# An antibody Fv against a Sphingobacterium DUF1883 protein

The starting design is an antibody Fv modelled against a helical face and the neighbouring strands of a DUF1883 domain-containing protein from Sphingobacterium. All structures and binding effects described here are computed, and none has been measured.

Target sequence: MCSLRTLSQIGETLVTQAACCGVIHIWHNNLILRLSITGLRNFSKFLNGILFEADCVEFPSGEWKVIIDTPSPEIRFAMEQNEFSDFKHAVQQALLMHEVYVIMEN

Starting design: VH: EVQLVQSGAEVKKPGASVKVSCKASGYSLALGLLYWVRQAPGQGLEWIGEILADLRKINFNEKFKSRATLTVDTSTSTAYLELSSLRSEDTAVYYCARFPSSRYWGQGTLVTVSS VL: DIQMTQSPSSLSASVGDRVTITCKASQNIDYLLAWFQQKPGKAPKGLIYSTSNLQSGVPSRFSGSGSGTDFTLTISSLQPEDFATYYCQQWSSTSWTFGQGTKVEIK

Predicted complex (target, then binder):
Amino acid sequence: MCSLRTLSQIGETLVTQAACCGVIHIWHNNLILRLSITGLRNFSKFLNGILFEADCVEFPSGEWKVIIDTPSPEIRFAMEQNEFSDFKHAVQQALLMHEVYVIMEN
Amino acid sequence: EVQLVQSGAEVKKPGASVKVSCKASGYSLALGLLYWVRQAPGQGLEWIGEILADLRKINFNEKFKSRATLTVDTSTSTAYLELSSLRSEDTAVYYCARFPSSRYWGQGTLVTVSS
Amino acid sequence: DIQMTQSPSSLSASVGDRVTITCKASQNIDYLLAWFQQKPGKAPKGLIYSTSNLQSGVPSRFSGSGSGTDFTLTISSLQPEDFATYYCQQWSSTSWTFGQGTKVEIK
């Protein structure tokens, strides 16, 4: 099996890349998202467009969360402010580390 | 509730420049992603470009890259599109909108380029 | 550039009809598609983002589906306020593109 390298780890979010094929896994709590590097860039753009204060919705429990789409339309994340901040930062850092590895391997 | 209010209509001669503003109310857009679209009379929608205000990261449609400038003034929560070397085919309504959660766009700014 | 082709270019329908509009991408765009509604003389309004997620305040009679290259906007029971032009838009590439539009007219 292909070895994994860590691109970022913040809070409950780990982002890894498979060395052999370049596939990205975002490990968040009980879910694993599988993305291409292009998919990760687009996902980061999506996350960067979300402003928690403007885009949050009130859940029946009284909590305020943002809804985060996944490639599977039946599955979405619902994140409170600190969780979203960590998740967004983890994705941003993963893209930066990917660029660092690309530079180092050239 | 974020509302986008754009500057008024402009009439320009070919070769001039125009600067369209897009002001956010009810929330700061300095922390978001804004994009600009235009619509020529009777035509569809054409993407011009986007600006991620926090990081000052800009992407353009290649068609406009040499003539367009996107900026943000965070103190006034206002974004700007500047388009130079205007031609008659630049006559259009210019819109700003938030990505990805944008039910309501700016109201549009008509720019007319005529000799 | 990724080309987005809408079908049909126009259609006529009656209040209460089920309306289906399709959007085909020239290459795989995963789920990265949005739908917009525009009435004459007005700015476009967002309807759906990420293929199937309704924007806040959009009536539940609107739905979106699809993946890859083939996408559908459905209005389950057309209302008088739904007569408008509908655009799809991909955001998979760094250069976003819109479909040419589908005009929905009263029969």

Numbering is sequential along each chain and follows no antibody scheme. Binder residues are marked heavy-chain or light-chain, and unmarked residues belong to the target.

Heavy-chain L33 and F99 and light-chain W96 surround target K45, which forms a salt bridge with heavy-chain E50. Beside it, F46 lies against heavy-chain P100 and light-chain Y49 and W91. Heavy-chain R98 pairs with D55 and hydrogen-bonds to the backbone of G49, while light-chain S50 and N53 reach D69 on a strand. Each variant is built on, and compared with, the reference, meaning the best design so far.

## The light-chain loops and CDR-H1

Light-chain Y31F removes the hydroxyl from a CDR-L1 tyrosine that rests on target T70 and P71. Predicted binding is much weaker, and the complex cannot be modelled reliably. The hydroxyl has no identified hydrogen bond, so the contacts leave the loss unexplained, though this position may need a polar group.

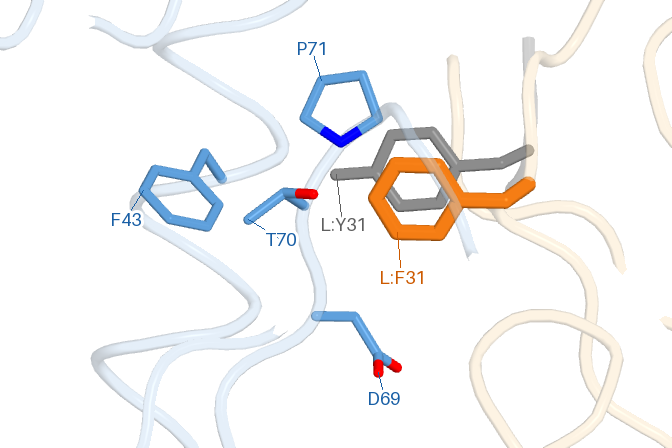
Light-chain Y31F near target D69, T70 and P71, with the old side chain gray, the new one orange and target residues blue. Dashes in these pictures mark polar contacts in a single prediction; some don't hold up in repeat predictions, and the text doesn't count them.

Light-chain Y31F/S92Q adds a substitution in CDR-L3, where the serine's backbone hydrogen-bonds to N42. The pair is predicted to be strongly deleterious, again with no dependable binding geometry. The phenylalanine does this alone, so little can be learned about the glutamine.

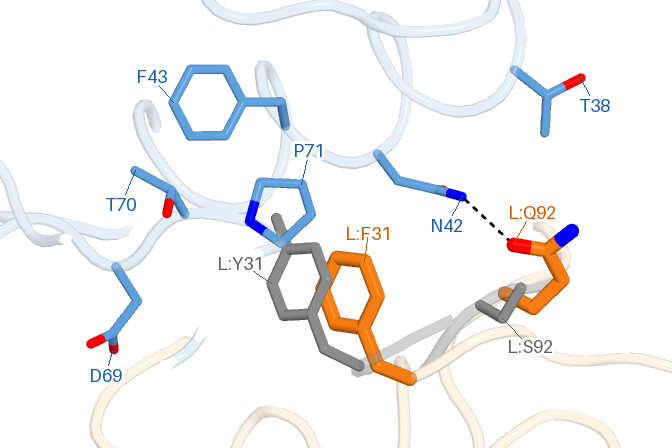
Light-chain Y31F/S92Q with target N42, T70 and P71.

Heavy-chain L31E replaces a CDR-H1 leucine that only grazes target L51. The substitution is predicted to be beneficial and enters the reference. The glutamate is just as peripheral, and no new contact explains the gain. An exposed position may simply suit a charged side chain better than a hydrophobic one.

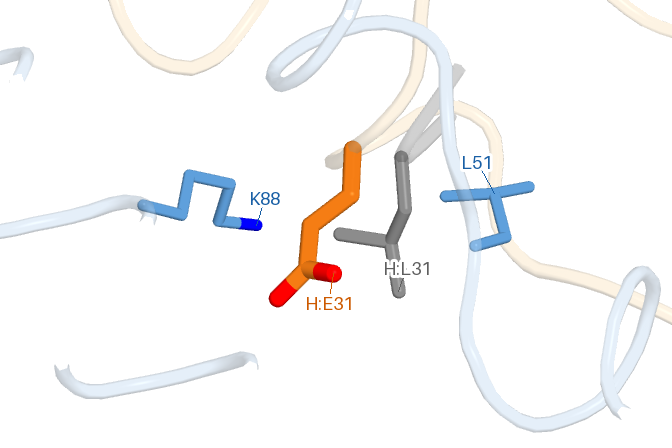
Heavy-chain L31E with target L51 and K88.

Light-chain N53S shortens a CDR-L2 residue that hydrogen-bonds to D69 and R76. Predicted binding is stronger, and the serine is carried forward. It keeps the same partners, which suggests that a compact hydroxyl, able to both donate and accept hydrogen bonds, fits more easily between these opposite charges.

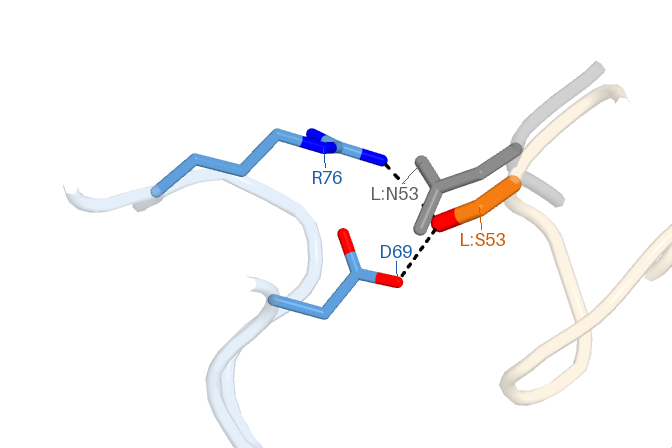
Light-chain N53S with target D69 and R76.

Light-chain Y31N/L32N changes both the tyrosine lying on T70 and P71 and the leucine lying on N42. This variant is predicted to be beneficial and becomes the reference. Light-chain N31 hydrogen-bonds to the backbone of T70 and still touches P71, while light-chain N32 largely lets go of N42.

CDR-L3 adjusts too: light-chain W91 meets N42, light-chain S93 meets R41, and the backbone bond of light-chain S92 moves from N42 to K45. The smaller, polar side chains may let this loop settle against the helix, but neither substitution can be credited separately.

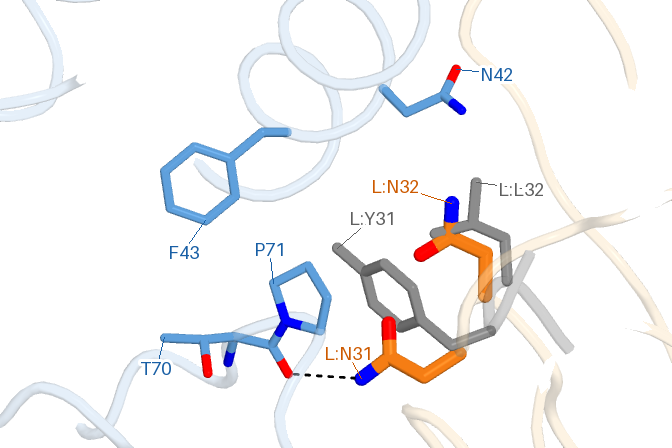
Light-chain Y31N/L32N with target N42, T70 and P71.

## The heavy-chain loops along the target helices

Heavy-chain L52D puts a carboxylate in place of the CDR-H2 leucine that covers N48. The prediction is for far weaker binding. The aspartate scarcely reaches N48, heavy-chain P100 loses I50, and CDR-L3 slips back toward its earlier contacts. In this setting, the leucine's bulk probably helps seat the Fv.

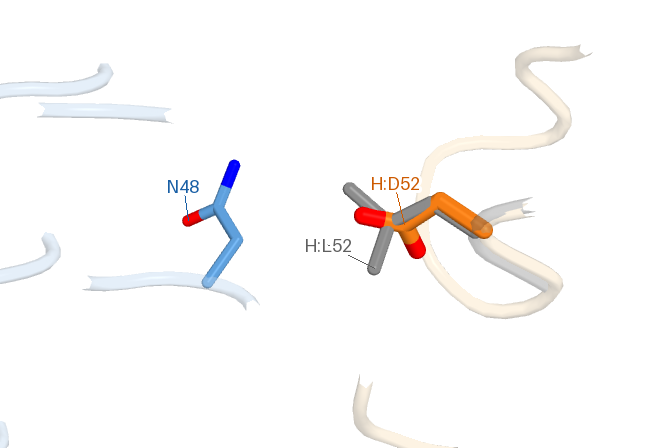
Heavy-chain L52D beside target N48.

The next variant combines heavy-chain L52D/D54E with light-chain S52D. Besides the leucine on N48, it replaces an aspartate with no lasting target contact and a serine that brushes P73. Predicted binding is again much weaker.

Heavy-chain E54 gains a salt bridge with K88 and a hydrogen bond to H89. However, the N48 contact fades, heavy-chain P100 leaves I50, and light-chain S50 loses its bond to D69. Heavy-chain L52D could account for the decline by itself, masking the effects of the other substitutions.

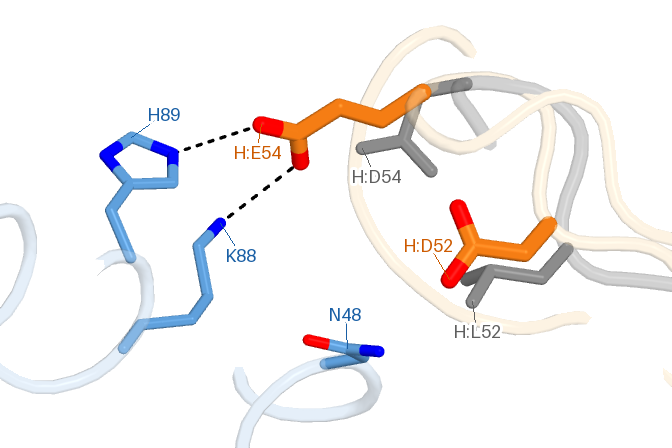
Heavy-chain L52D/D54E with target N48, K88 and H89.

Heavy-chain L33I/D54E/S101N alters the leucine against K45, the same unengaged aspartate, and a CDR-H3 serine just within reach of D55. The combination is predicted to be beneficial, and all of it passes into the reference.

Heavy-chain I33 spreads across K45, N48 and G49, heavy-chain E54 pairs with K88, and heavy-chain N101 hydrogen-bonds to D55. The branched isoleucine plausibly fits the helix better, while the longer polar side chains span gaps their predecessors could not. Their individual shares are unresolved.

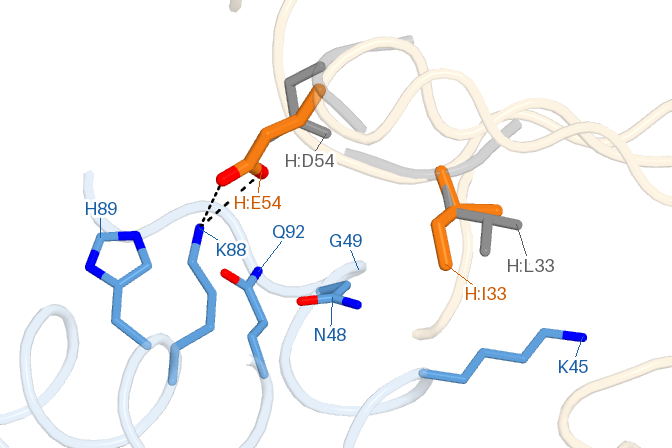
Heavy-chain L33I/D54E with target K45, N48, G49 and K88.

Heavy-chain G32R is paired with light-chain S92V. The glycine sits in light contact with N48, G49 and L51, and the serine bonds to K45 through its backbone. This variant is predicted to be strongly deleterious and yields no trustworthy model of the complex. Arginine may crowd the helix, or valine may distort CDR-L3; the result does not distinguish the two.

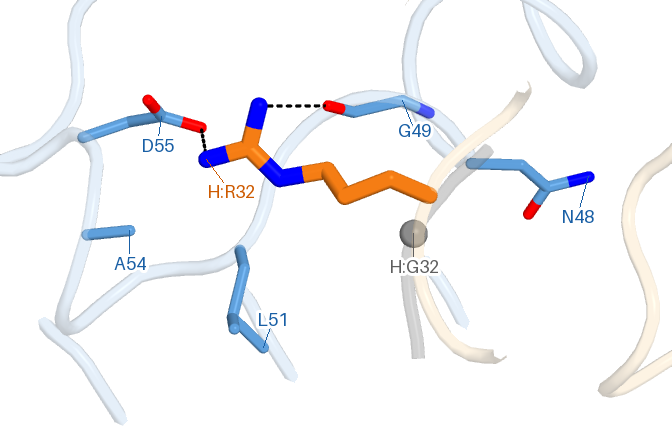
Heavy-chain G32R near target N48, G49, L51 and D55.

## CDR-L3 and the flanking contacts

Heavy-chain L52D returns alongside light-chain N31Y/S93Y. The leucine covers N48, the asparagine bonds to the T70 backbone, and the serine touches R41 while bonding through its backbone to N42. Together the substitutions are predicted to be neutral, and the reference stays.

The aspartate again makes little contact, and light-chain Y31 rests on T70 and P71. Light-chain Y93 keeps the backbone bond and lies across both R41 and N42. This added surface, or the heavy-chain substitutions adopted in the meantime, may offset the aspartate, whose cost evidently depends on context.

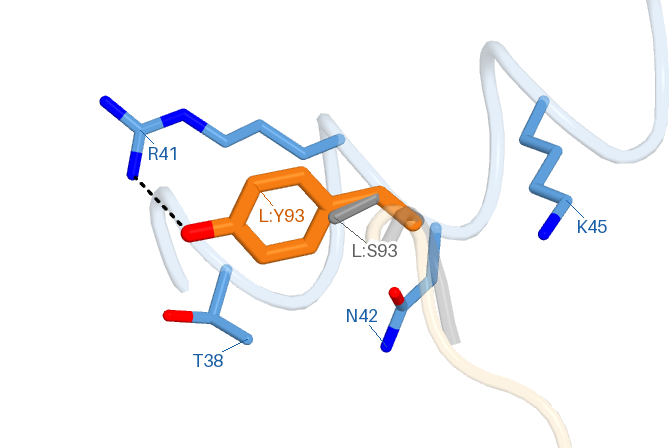
Light-chain S93Y with target R41, N42 and K45.

Light-chain Y49V/S93Q replaces a framework tyrosine against F46 and the same serine beside R41 and N42. Predicted binding is essentially unchanged, so neither is retained. The valine only skims F46 and D69, and the glutamine loses R41 but preserves the backbone bond to N42. That bond needs no particular side chain, and other residues around F46 may make the tyrosine dispensable.

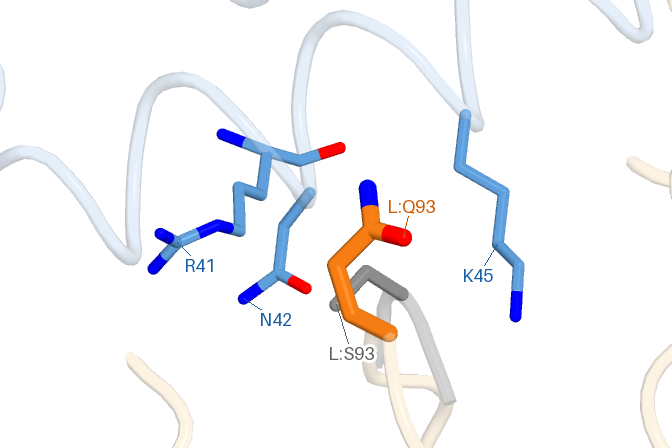
Light-chain S93Q with target R41, N42 and K45.

Heavy-chain L55I comes with light-chain S53A/S95V. The leucine lies against Q92, light-chain S53 bonds to D69, and light-chain S95 is marginally in touch with K45. Predicted binding is far weaker.

The isoleucine only brushes N48 and Q92, the alanine's side chain cannot hydrogen-bond to D69, and the valine has no stable partner. Some contacts appear elsewhere, including a bond from light-chain Y49 to D69, but light-chain S50 loses D69, light-chain N31 loses its T70 bond, and heavy-chain L52 loses N48. Disruption of the polar network is a plausible cause, although no single substitution is isolated.

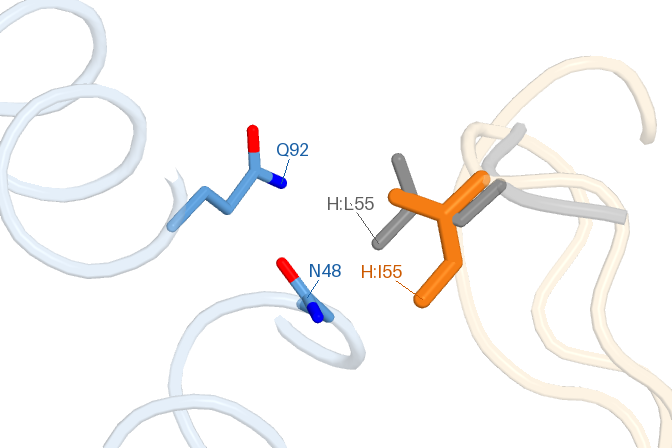
Heavy-chain L55I with target N48 and Q92.

## The charged rim and the helix face

Heavy-chain E54L exchanges the glutamate paired with K88 for a hydrophobic side chain. It is predicted to be strongly deleterious. The leucine finds no consistent contact, and across the interface light-chain S93 loses R41 and N42. This single substitution supports the inference that the salt bridge helps hold the Fv in position.

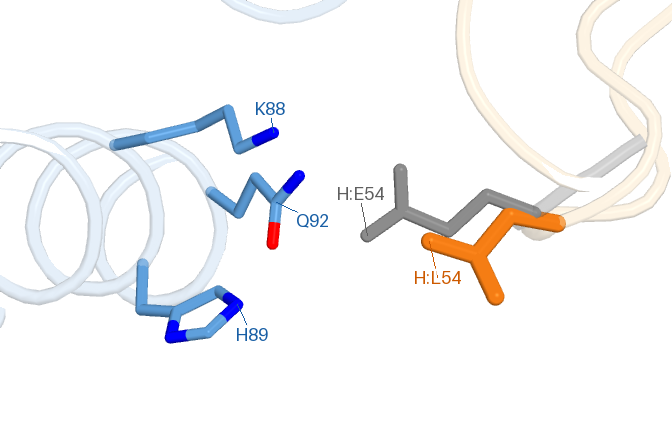
Heavy-chain E54L with target K88, H89 and Q92.

Light-chain S52D, now on its own, replaces the serine that brushes P73. It is predicted to be neutral and is not carried forward. The aspartate forms a salt bridge with R76, which light-chain S53 also engages, while heavy-chain P100 loses I50. An exposed ion pair may barely repay the cost of shedding water, or the lost packing may cancel it.

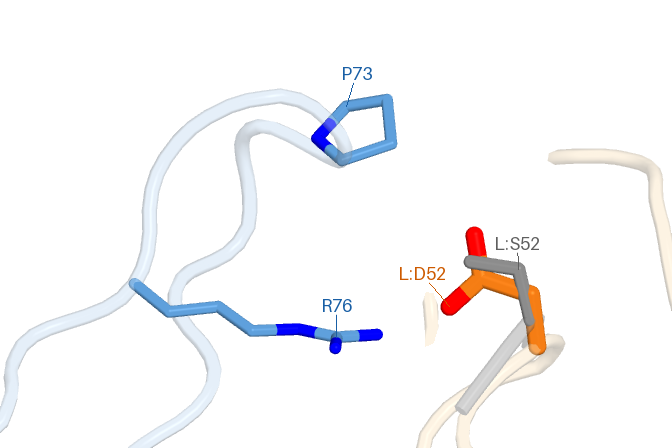
Light-chain S52D with target P73 and R76.

Heavy-chain I33H places an imidazole where isoleucine spans K45, N48 and G49. Predicted binding falls sharply. The histidine keeps only K45, and heavy-chain L52, P100 and N101 lose N48, I50 and D55 respectively. A flat, polar ring probably fits this spot less well than an aliphatic side chain and displaces the neighbouring loops.

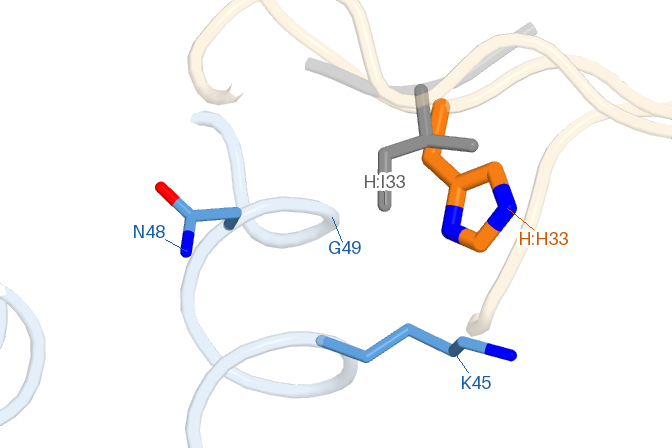
Heavy-chain I33H against target K45, N48 and G49.

## What the target asks of a binder

The best design carries heavy-chain L31E/L33I/D54E/S101N and light-chain Y31N/L32N/N53S. Its interface is modelled with confidence, and its predicted binding is much stronger than that of the starting design.

Final design: VH: EVQLVQSGAEVKKPGASVKVSCKASGYSLAEGILYWVRQAPGQGLEWIGEILAELRKINFNEKFKSRATLTVDTSTSTAYLELSSLRSEDTAVYYCARFPNSRYWGQGTLVTVSS VL: DIQMTQSPSSLSASVGDRVTITCKASQNIDNNLAWFQQKPGKAPKGLIYSTSSLQSGVPSRFSGSGSGTDFTLTISSLQPEDFATYYCQQWSSTSWTFGQGTKVEIK

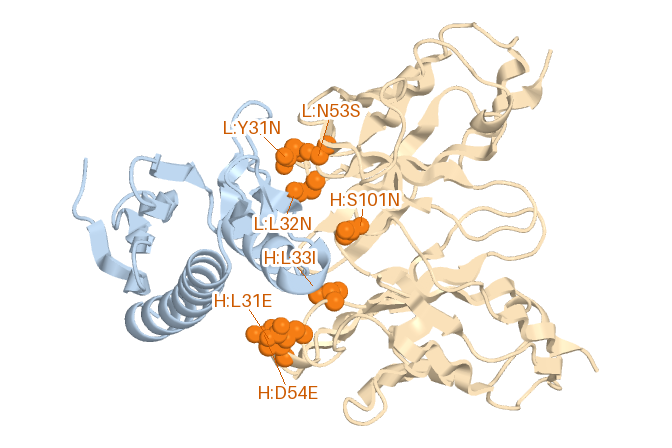
The final complex, with the target pale blue, the binder pale orange and the side chains that differ from the start as orange spheres.

The predictions favor close, mostly nonpolar cover for the helix from K45 to G49. This comes from isoleucine at heavy-chain 33 and leucine at heavy-chain 52, together with heavy-chain F99 and P100 and light-chain W91 and W96. Those last residues are never varied, nor are the salt bridges from heavy-chain E50 to K45 and heavy-chain R98 to D55, so their importance is inferred from structure alone.

Around this core, the predictions favor polar groups of suitable reach: glutamate at heavy-chain 54 for K88, serine at light-chain 53 for D69, and glutamate at peripheral heavy-chain 31. Asparagines at heavy-chain 101, facing D55, and at light-chain 31 and 32, near T70 and N42, are supported only in combination. Light-chain 93, which binds N42 through its backbone, appears permissive, and an extra salt bridge to R76 brings no predicted gain.

The substitutions to avoid are phenylalanine at light-chain 31, histidine at heavy-chain 33, leucine at heavy-chain 54 and, in most settings tried, aspartate at heavy-chain 52.